Researcher: The target is an aspartate/homoserine dehydrogenase NAD-binding domain-containing protein from bacteria, with this sequence: MTEHNIAIVGLGRVGTVFLQRMLARREEGVNIVRVAQLSKTDGLKMAEEAGLPTGTIDDIVAEGSGVDVIFDLTGSPDVRQQLREKLAAAGNRHTVIAPESIARLMWTLMETGEDLPEVHAAGGY

The starting design is a 64-residue minibinder: SARSILRRAFDRWRAREGLSEEEVDRRVERDYEALSAILRDLSPEQRERFVALLETLVDSAERQ

Computed backbone of the complex, before any changes:
């Protein structure tokens, strides 16, 4: 079984729904290494209740090549740029940053017939 | 291929939702364009892992 190590940045409404479905795939080779969210959201509570590591984007970058894909679901160009710069500064040529459009695509692949909501967390990630 | 993975997923959804073949084709092409944008900038190794993730998710949904 191929293992996939992912991280999620942003657990607003979009990120929470995405997290919910990825948790359903934990037994099928999808490992959620860490989630990052600044404010308390339902998604952060869900991650904590599932026993997932939480933290900041720095904590995710510190995982190095232990993360295959970072899903940036914040809707923030500043967050995406920070992730890019931090990975480059760490010399990480392994990890891919996937934008929300890719998360929506993957959502369709997992739960065909329902779209992700259009709403991000109030005040950012 | 990434296109064939997308086709499999949308064909399953078509069966549930009554989508036409034409609508499935349209959605596959739209989503493949989005994937191509990210895949273009990836190394061969990154691309292989990324496509493997897509396949895992589709295979998981098919086992439902």
């Amino acid at each position: 079984m191929t293992e996939h190590n992912i991280a999620i940045v942003g657990l607003g409404r979009v990120g929470t729904v995405f997290l919910q479905r990825m948790l359903a795939r934990r037994e099928e080779g999808v490992n959620i290494v860490r989630v990052a969210q600044l404010s308390k959201t339902d998604g952060l509570k869900m991650a904590e209740e599932a026993g997932l590591p939480t933290g900041t984007i720095d904590d995710i970058v510190a995982e190095g090549s232990g993360v295959d894909v970072i899903f940036d679901l914040t809707g923030s160009p500043d967050v995406r740029q920070q992730l890019r710069e931090k990975l480059a500064a760490a010399g990480n040529r392994h990890t891919v940053i996937a934008p929300e459009s890719i998360a929506r695509l993957m959502w369709t692949l997992m739960e065909t017939g329902e779209d992700l909501p259009e709403v991000h967390a109030a005040g950012g990630y | 291929s990434a296109r064939s993975i997308l086709r499999r997923a949308f064909d399953r959804w078509r069966a549930r939702e009554g989508l036409s073949e034409e609508e499935v084709d349209r959605r596959v092409e739209r989503d493949y364009e989005a994937l191509s944008a990210i895949l273009r900038d990836l190394s061969p190794e990154q691309r292989e892992r990324f496509v493997a993730l897509l396949e895992t998710l589709v295979d998981s949904a098919e086992r439902q």

How does it sit?

Modeller: All the structures and binding effects here are computed, not measured. The binder has three helices. The first two lie against the target helix bearing I102, L105 and L109. The third runs from target H94 and D68, across a hydrophobic surface including V69 and M106, to R25 and E28. This design is our first reference.

Researcher: Taking the binder's replacements in turn, what does F50Y do? F50, in helix 3, touches target V69, V96, I102 and M106.

Modeller: It is predicted to impair binding, so F50 stays. Tyrosine reaches A98 but loses V69. Its hydroxyl probably fits poorly among these nonpolar side chains.

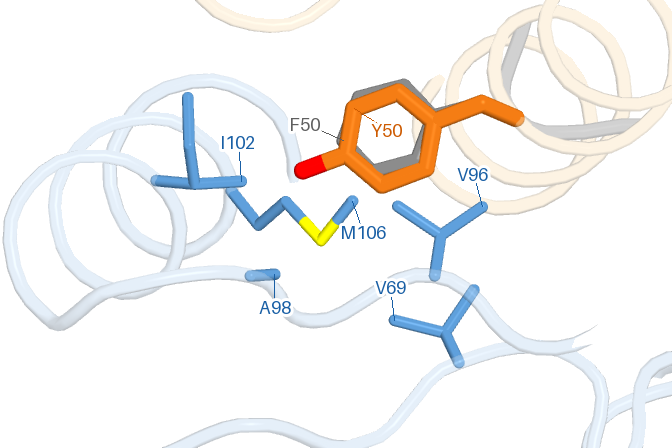
F50Y beside target V69, V96, A98, I102 and M106, with the old side chain gray, the new one orange and target residues blue. The close-ups each come from a single predicted structure, whose polar contacts are dashed; the text goes by what most predictions agree on, which may be fewer bonds.

Researcher: And L54D? That helix 3 leucine rests against target M106 and L109.

Modeller: The modelled interaction gets much weaker, and we keep leucine. No reliable binding arrangement emerges, so new contacts can't be described. Burying a carboxylate against hydrophobic residues is the likely cost.

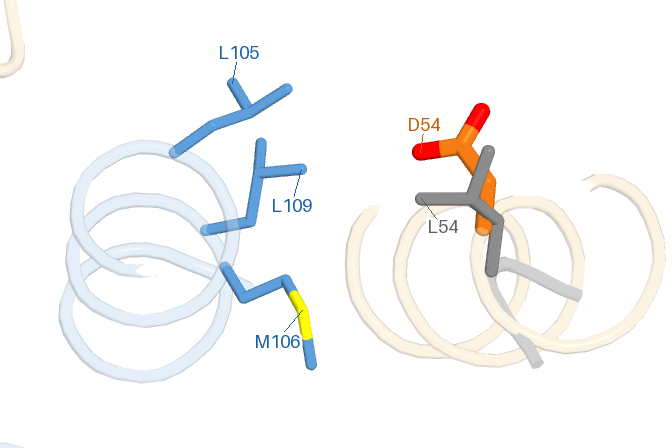
L54D with target L105, M106 and L109.

Researcher: What about L42Y, in the loop before helix 3, where leucine contacts target V96?

Modeller: That is expected to help, and it becomes the reference. Tyrosine keeps V96 and hydrogen-bonds to the backbone of target I97. Anchoring the loop to this strand may explain the gain, along with binder L53 now reaching V69 and F71.

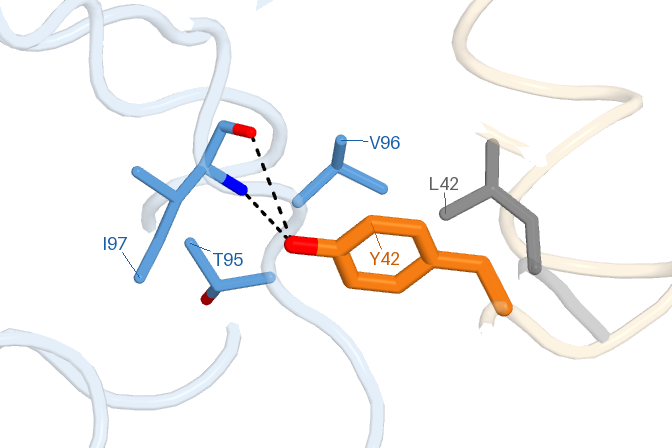
L42Y with target T95, V96 and I97.

Researcher: This round combines A34Q and I38F in helix 2. A34 only grazes target I102, while I38 touches P99 and I102.

Modeller: The pair is predicted to bind more tightly, and both carry forward. Q34 lies against I102 and L105, and F38 spreads across target V96 through P99, as well as I102. The larger side chains plausibly fill unused space, though I can't divide the credit.

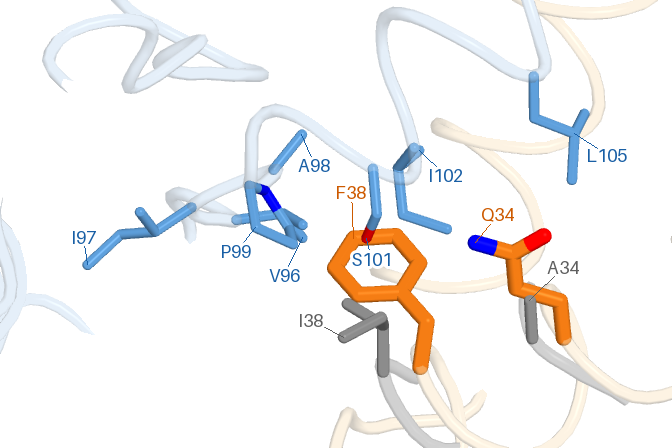
I38F and A34Q with target V96 through P99, S101, I102 and L105.

Researcher: How does F50W fare? In the reference, F50 contacts target V69, I102 and M106.

Modeller: It is predicted to be deleterious and is dropped. Tryptophan touches the same residues, so the contacts don't explain it. Taken with tyrosine, it suggests little room for anything beyond a plain phenyl ring.

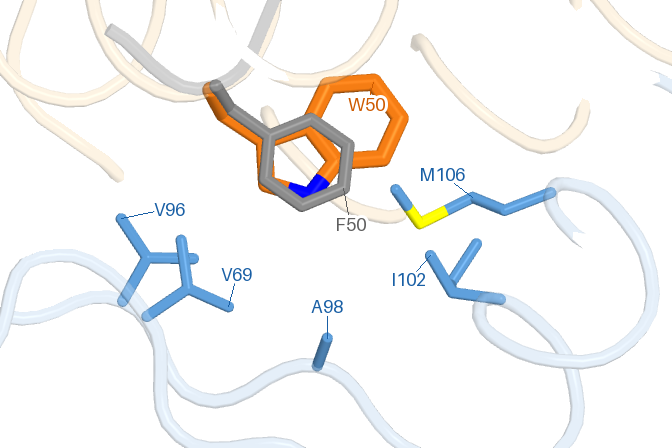
F50W with target V69, V96, A98, I102 and M106.

Researcher: Then A52R with L57N, both in helix 3? A52 brushes target H4, and L57 meets M22, R25 and M110.

Modeller: Together they are expected to hurt, so neither stays. R52 still hardly reaches H4. N57 retains only M110, and binder S60 loses its hydrogen bond to R25. I suspect the shorter, polar asparagine covers the methionines poorly, but it isn't tested alone.

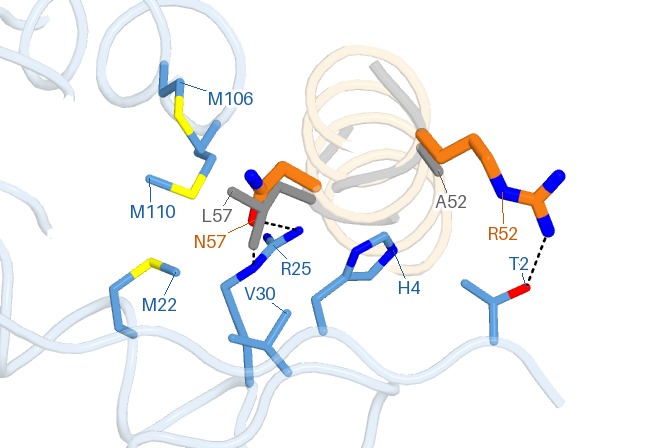
L57N and A52R with target H4, M22, R25, M110 and nearby residues.

Researcher: What happens with F38M, given the ring's contacts with target V96 through P99 and I102?

Modeller: It is predicted to be neutral, and the reference keeps F38. Methionine holds V96, P99 and I102, while binder F50 picks up A98. A flexible hydrophobic side chain seems able to substitute here.

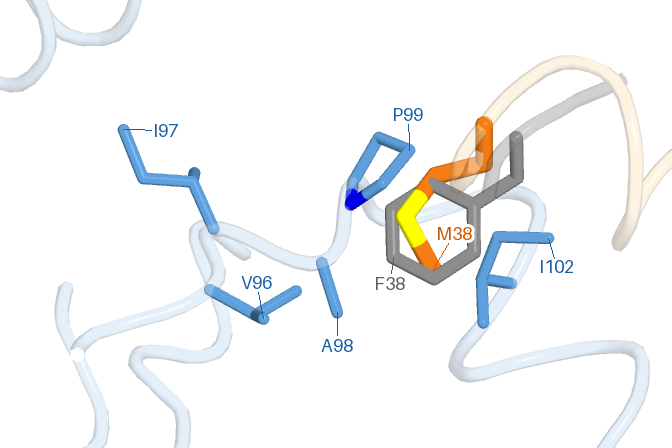
F38M with target V96 through P99 and I102.

Researcher: And F38Q with L53N? F38 covers that same patch, and L53, in helix 3, touches target H4, V69, F71 and M106.

Modeller: This design is predicted to bind far more weakly and is set aside. The binder sits differently, with Q38 against target R84 and hydrogen-bonded to the T95 and I97 backbone, and N53 bonded to H94. Those bonds apparently can't make up for removing hydrophobic side chains from both sites.

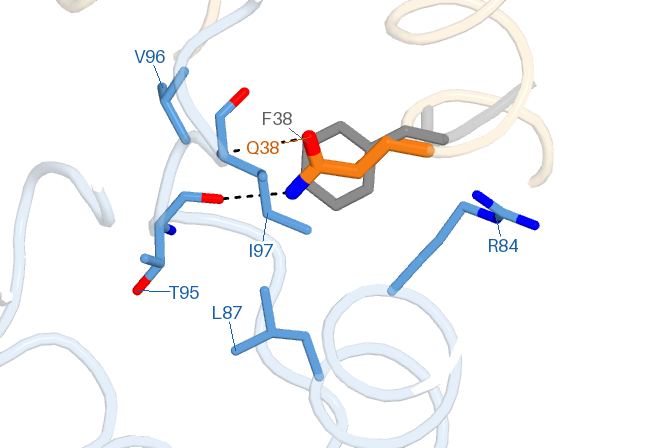
F38Q, with the old binder overlaid on the new pose, near target R84, L87, T95, V96 and I97.

Researcher: Next is Q34K with L35I. In helix 2, Q34 touches target I102 and L105, and L35 touches L105.

Modeller: The modelled interaction is essentially unchanged, and so is the reference. Both new residues contact L105, though K34 gives up I102. Covering L105 may matter more than the exact side chains.

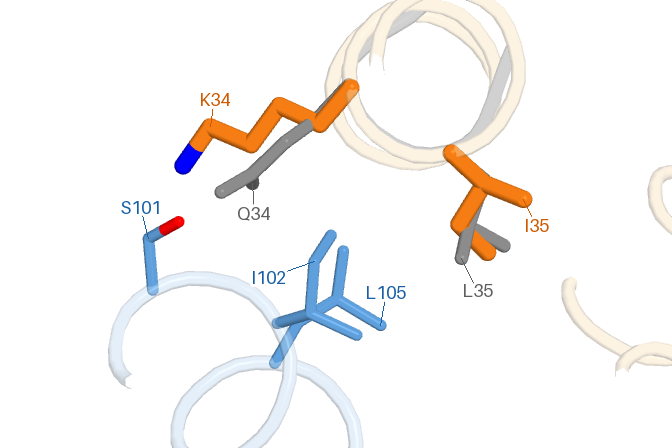
Q34K and L35I with target S101, I102 and L105.

Researcher: What of F10Y with S60A? F10, in helix 1, leans on target L109. S60, late in helix 3, hydrogen-bonds to R25 and touches E28.

Modeller: The combination is predicted to be beneficial and becomes the reference. Y10 keeps L109, and A60 nestles against R25 and E28 without the hydrogen bond. The contacts offer no clear explanation. Alanine's preference for helices could contribute, but neither replacement is isolated.

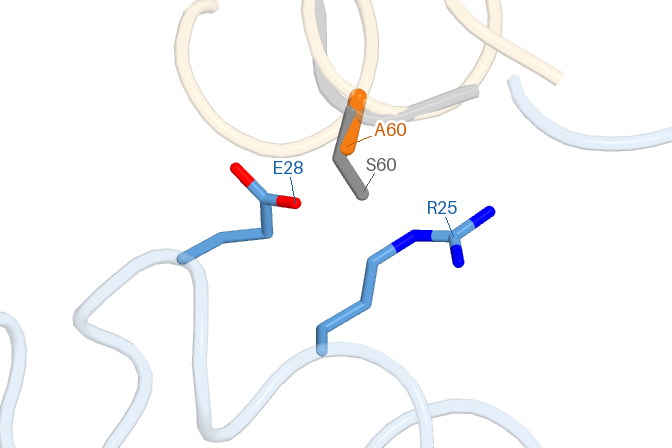
S60A with target R25 and E28.

Researcher: How about R49M with L57F? R49, in helix 3, forms a salt bridge with target D68 and hydrogen bonds with H94. L57 contacts M22, R25 and M110.

Modeller: We expect these to hurt, and both are discarded. M49 touches D68, V69 and V96, while F57 trades R25 for V30 and M106. The added hydrophobic contact may not repay the loss of arginine's polar bonds, or the ring may crowd its site.

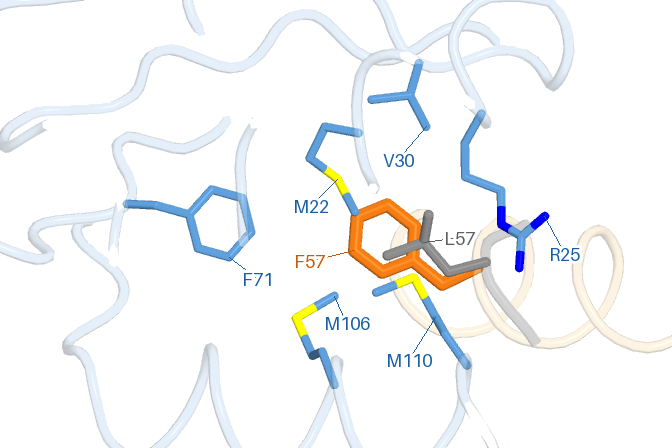
L57F with target M22, R25, V30, F71, M106 and M110.

Researcher: And R49N with L53H? R49 has those links to target D68 and H94, and L53 sits among H4, V69, F71 and M106.

Modeller: They are predicted to impair binding severely, so the reference stands. N49 scarcely reaches H4 and H94, H53 loses V69 and F71, and binder Q34 and L35 come off L105. Losing a salt bridge while making a hydrophobic site more polar probably compounds the damage.

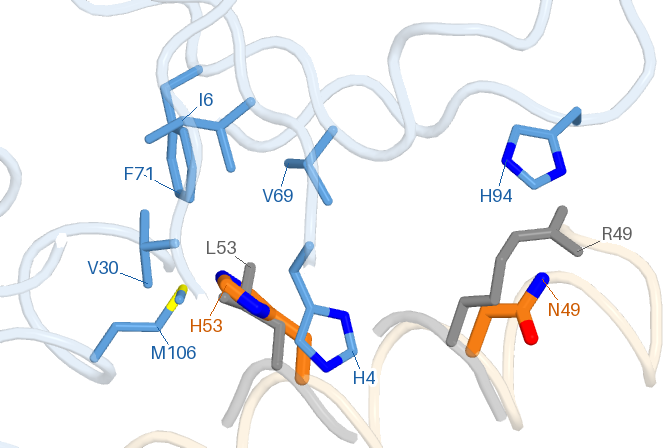
L53H and R49N with target H4, V69, F71, H94, M106 and nearby residues.

Researcher: This round pairs R49T, at that same D68 and H94 site, with A61D. Near the end of helix 3, A61 touches target M110.

Modeller: The modelled interaction gets weaker, and neither is kept. D61 retains M110 and forms a salt bridge with R25, but T49 merely touches D68. Threonine lacks arginine's reach and charge, a likely cost, although aspartate beside methionine could also be unfavorable.

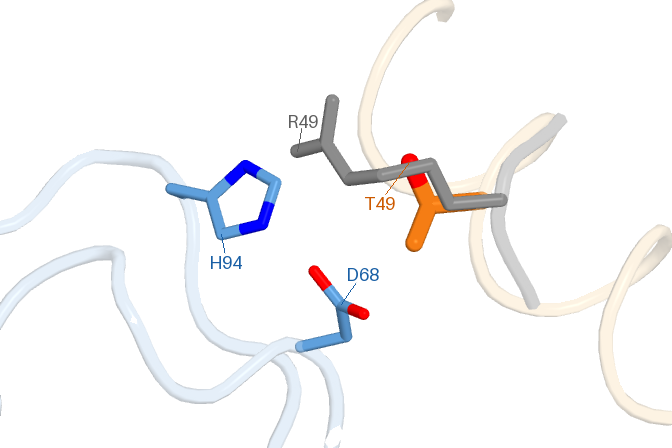
R49T with target D68 and H94.

Researcher: What does Q46M do? Q46, early in helix 3, hydrogen-bonds to the backbone of target R93 and H94 and touches H94 and V96.

Modeller: Predicted binding is about the same, so Q46 remains. Methionine lies against R93, H94 and V96 without those bonds. They seem dispensable when a similarly sized side chain covers the surface.

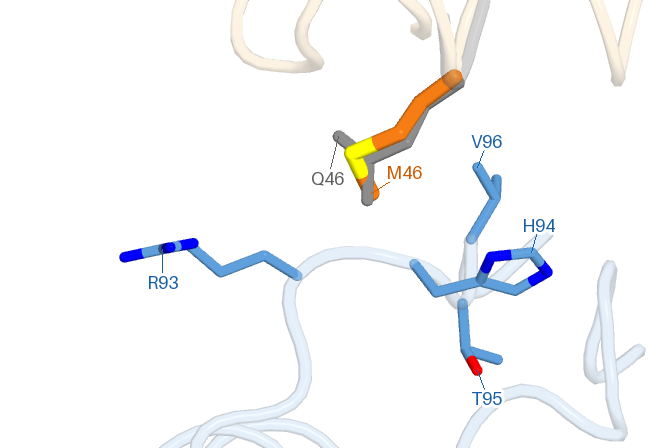
Q46M with target R93, H94, T95 and V96.

Researcher: And W13M in helix 1, where tryptophan contacts target T108, E111 and T112?

Modeller: It is predicted to improve binding and joins the reference. M13 touches L109 and E111. Elsewhere, binder R12 gains a salt bridge to E111, L54 meets M106 and V58 meets L109. The slimmer side chain may let both helices settle closer.

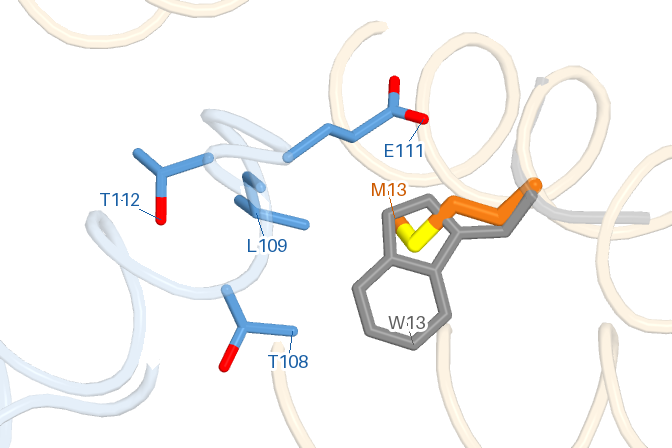
W13M with target T108, L109, E111 and T112.

Researcher: How do Y42H and A60D fare? Y42 touches target V96 and bonds to the I97 backbone, while A60 rests against R25 and E28.

Modeller: That design is predicted to bind more weakly, so we retain Y42 and A60. H42 keeps V96 but loses the hydrogen bond, and D60 puts a negative charge close to E28. The missing bond, the repulsion or both could be responsible.

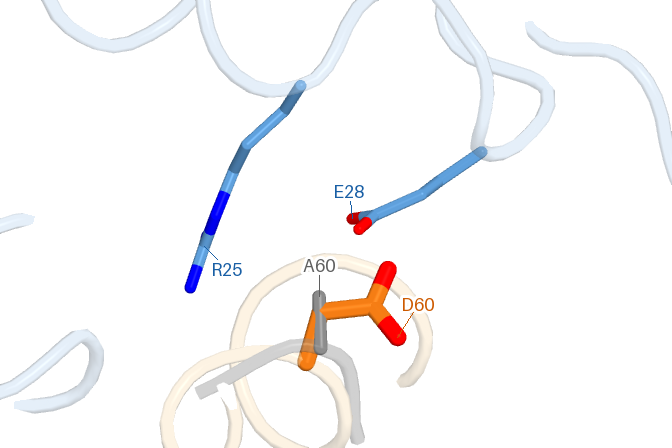
A60D with target R25 and E28.

Researcher: What about L6D? This helix 1 leucine contacts target L109.

Modeller: It is expected to hurt, and L6 stays. Aspartate still touches L109, but a charged group is presumably a poor partner for a leucine side chain.

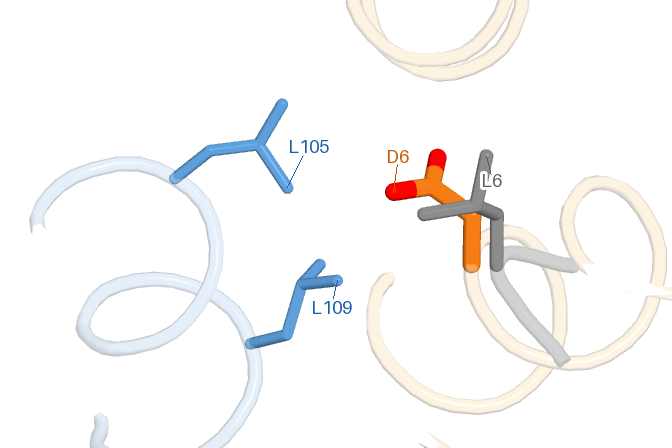
L6D with target L105 and L109.

Researcher: And L35F with L53W? L35 touches target L105, and L53 contacts H4, V69, F71 and M106.

Modeller: The pair is predicted to be strongly deleterious and isn't adopted. W53 keeps those partners and adds I6, but F35 only skims I102 and L105, and binder A9, Y10 and M13 all lose L109. The extra bulk may lever helix 1 away, though I can't say which ring is responsible.

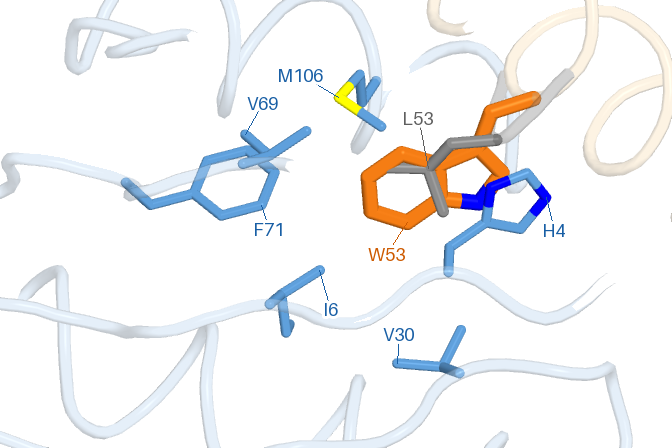
L53W with target H4, I6, V30, V69, F71 and M106.

Researcher: Which design comes out best overall?

Modeller: The one carrying F10Y, W13M, A34Q, I38F, L42Y and S60A: SARSILRRAYDRMRAREGLSEEEVDRRVERDYEQLSAFLRDYSPEQRERFVALLETLVDAAERQ

It is predicted to bind much more tightly than the starting design, and its modelled interface is confident.

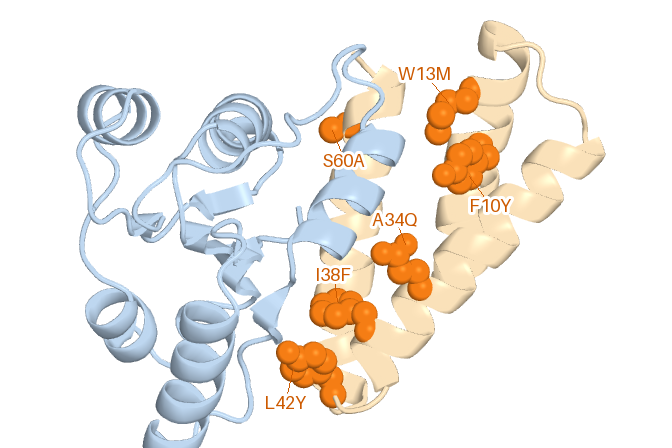
The final complex, with the target pale blue, the binder pale orange and side chains that differ from the start as orange spheres.

Researcher: So what does this target want from a binder?

Modeller: The predictions favor a closely fitted hydrophobic center, with binder F50, L53, L54 and L57 covering target V69, F71, I102, M106 and M110. Phenylalanine suits position 50 better than tyrosine or tryptophan. Leucine looks safest at 53 and 57, though their alternatives only appear in pairs.

Around that center, they favor phenylalanine or methionine at 38, tyrosine at 42 to reach the target's I97 backbone, and arginine at 49 for D68 and H94, again on paired evidence. Helix 1 does best with leucine at 6 and methionine at 13 against L109, and R12 and R16 beside E111. Alanine fits at 60, while 34 and 46 allow some variation.

They argue against aspartate at 6 or 54, polar or oversized residues in the center, and probably negative charge near target E28. A new contact alone is no guarantee of better predicted binding, especially when it displaces others.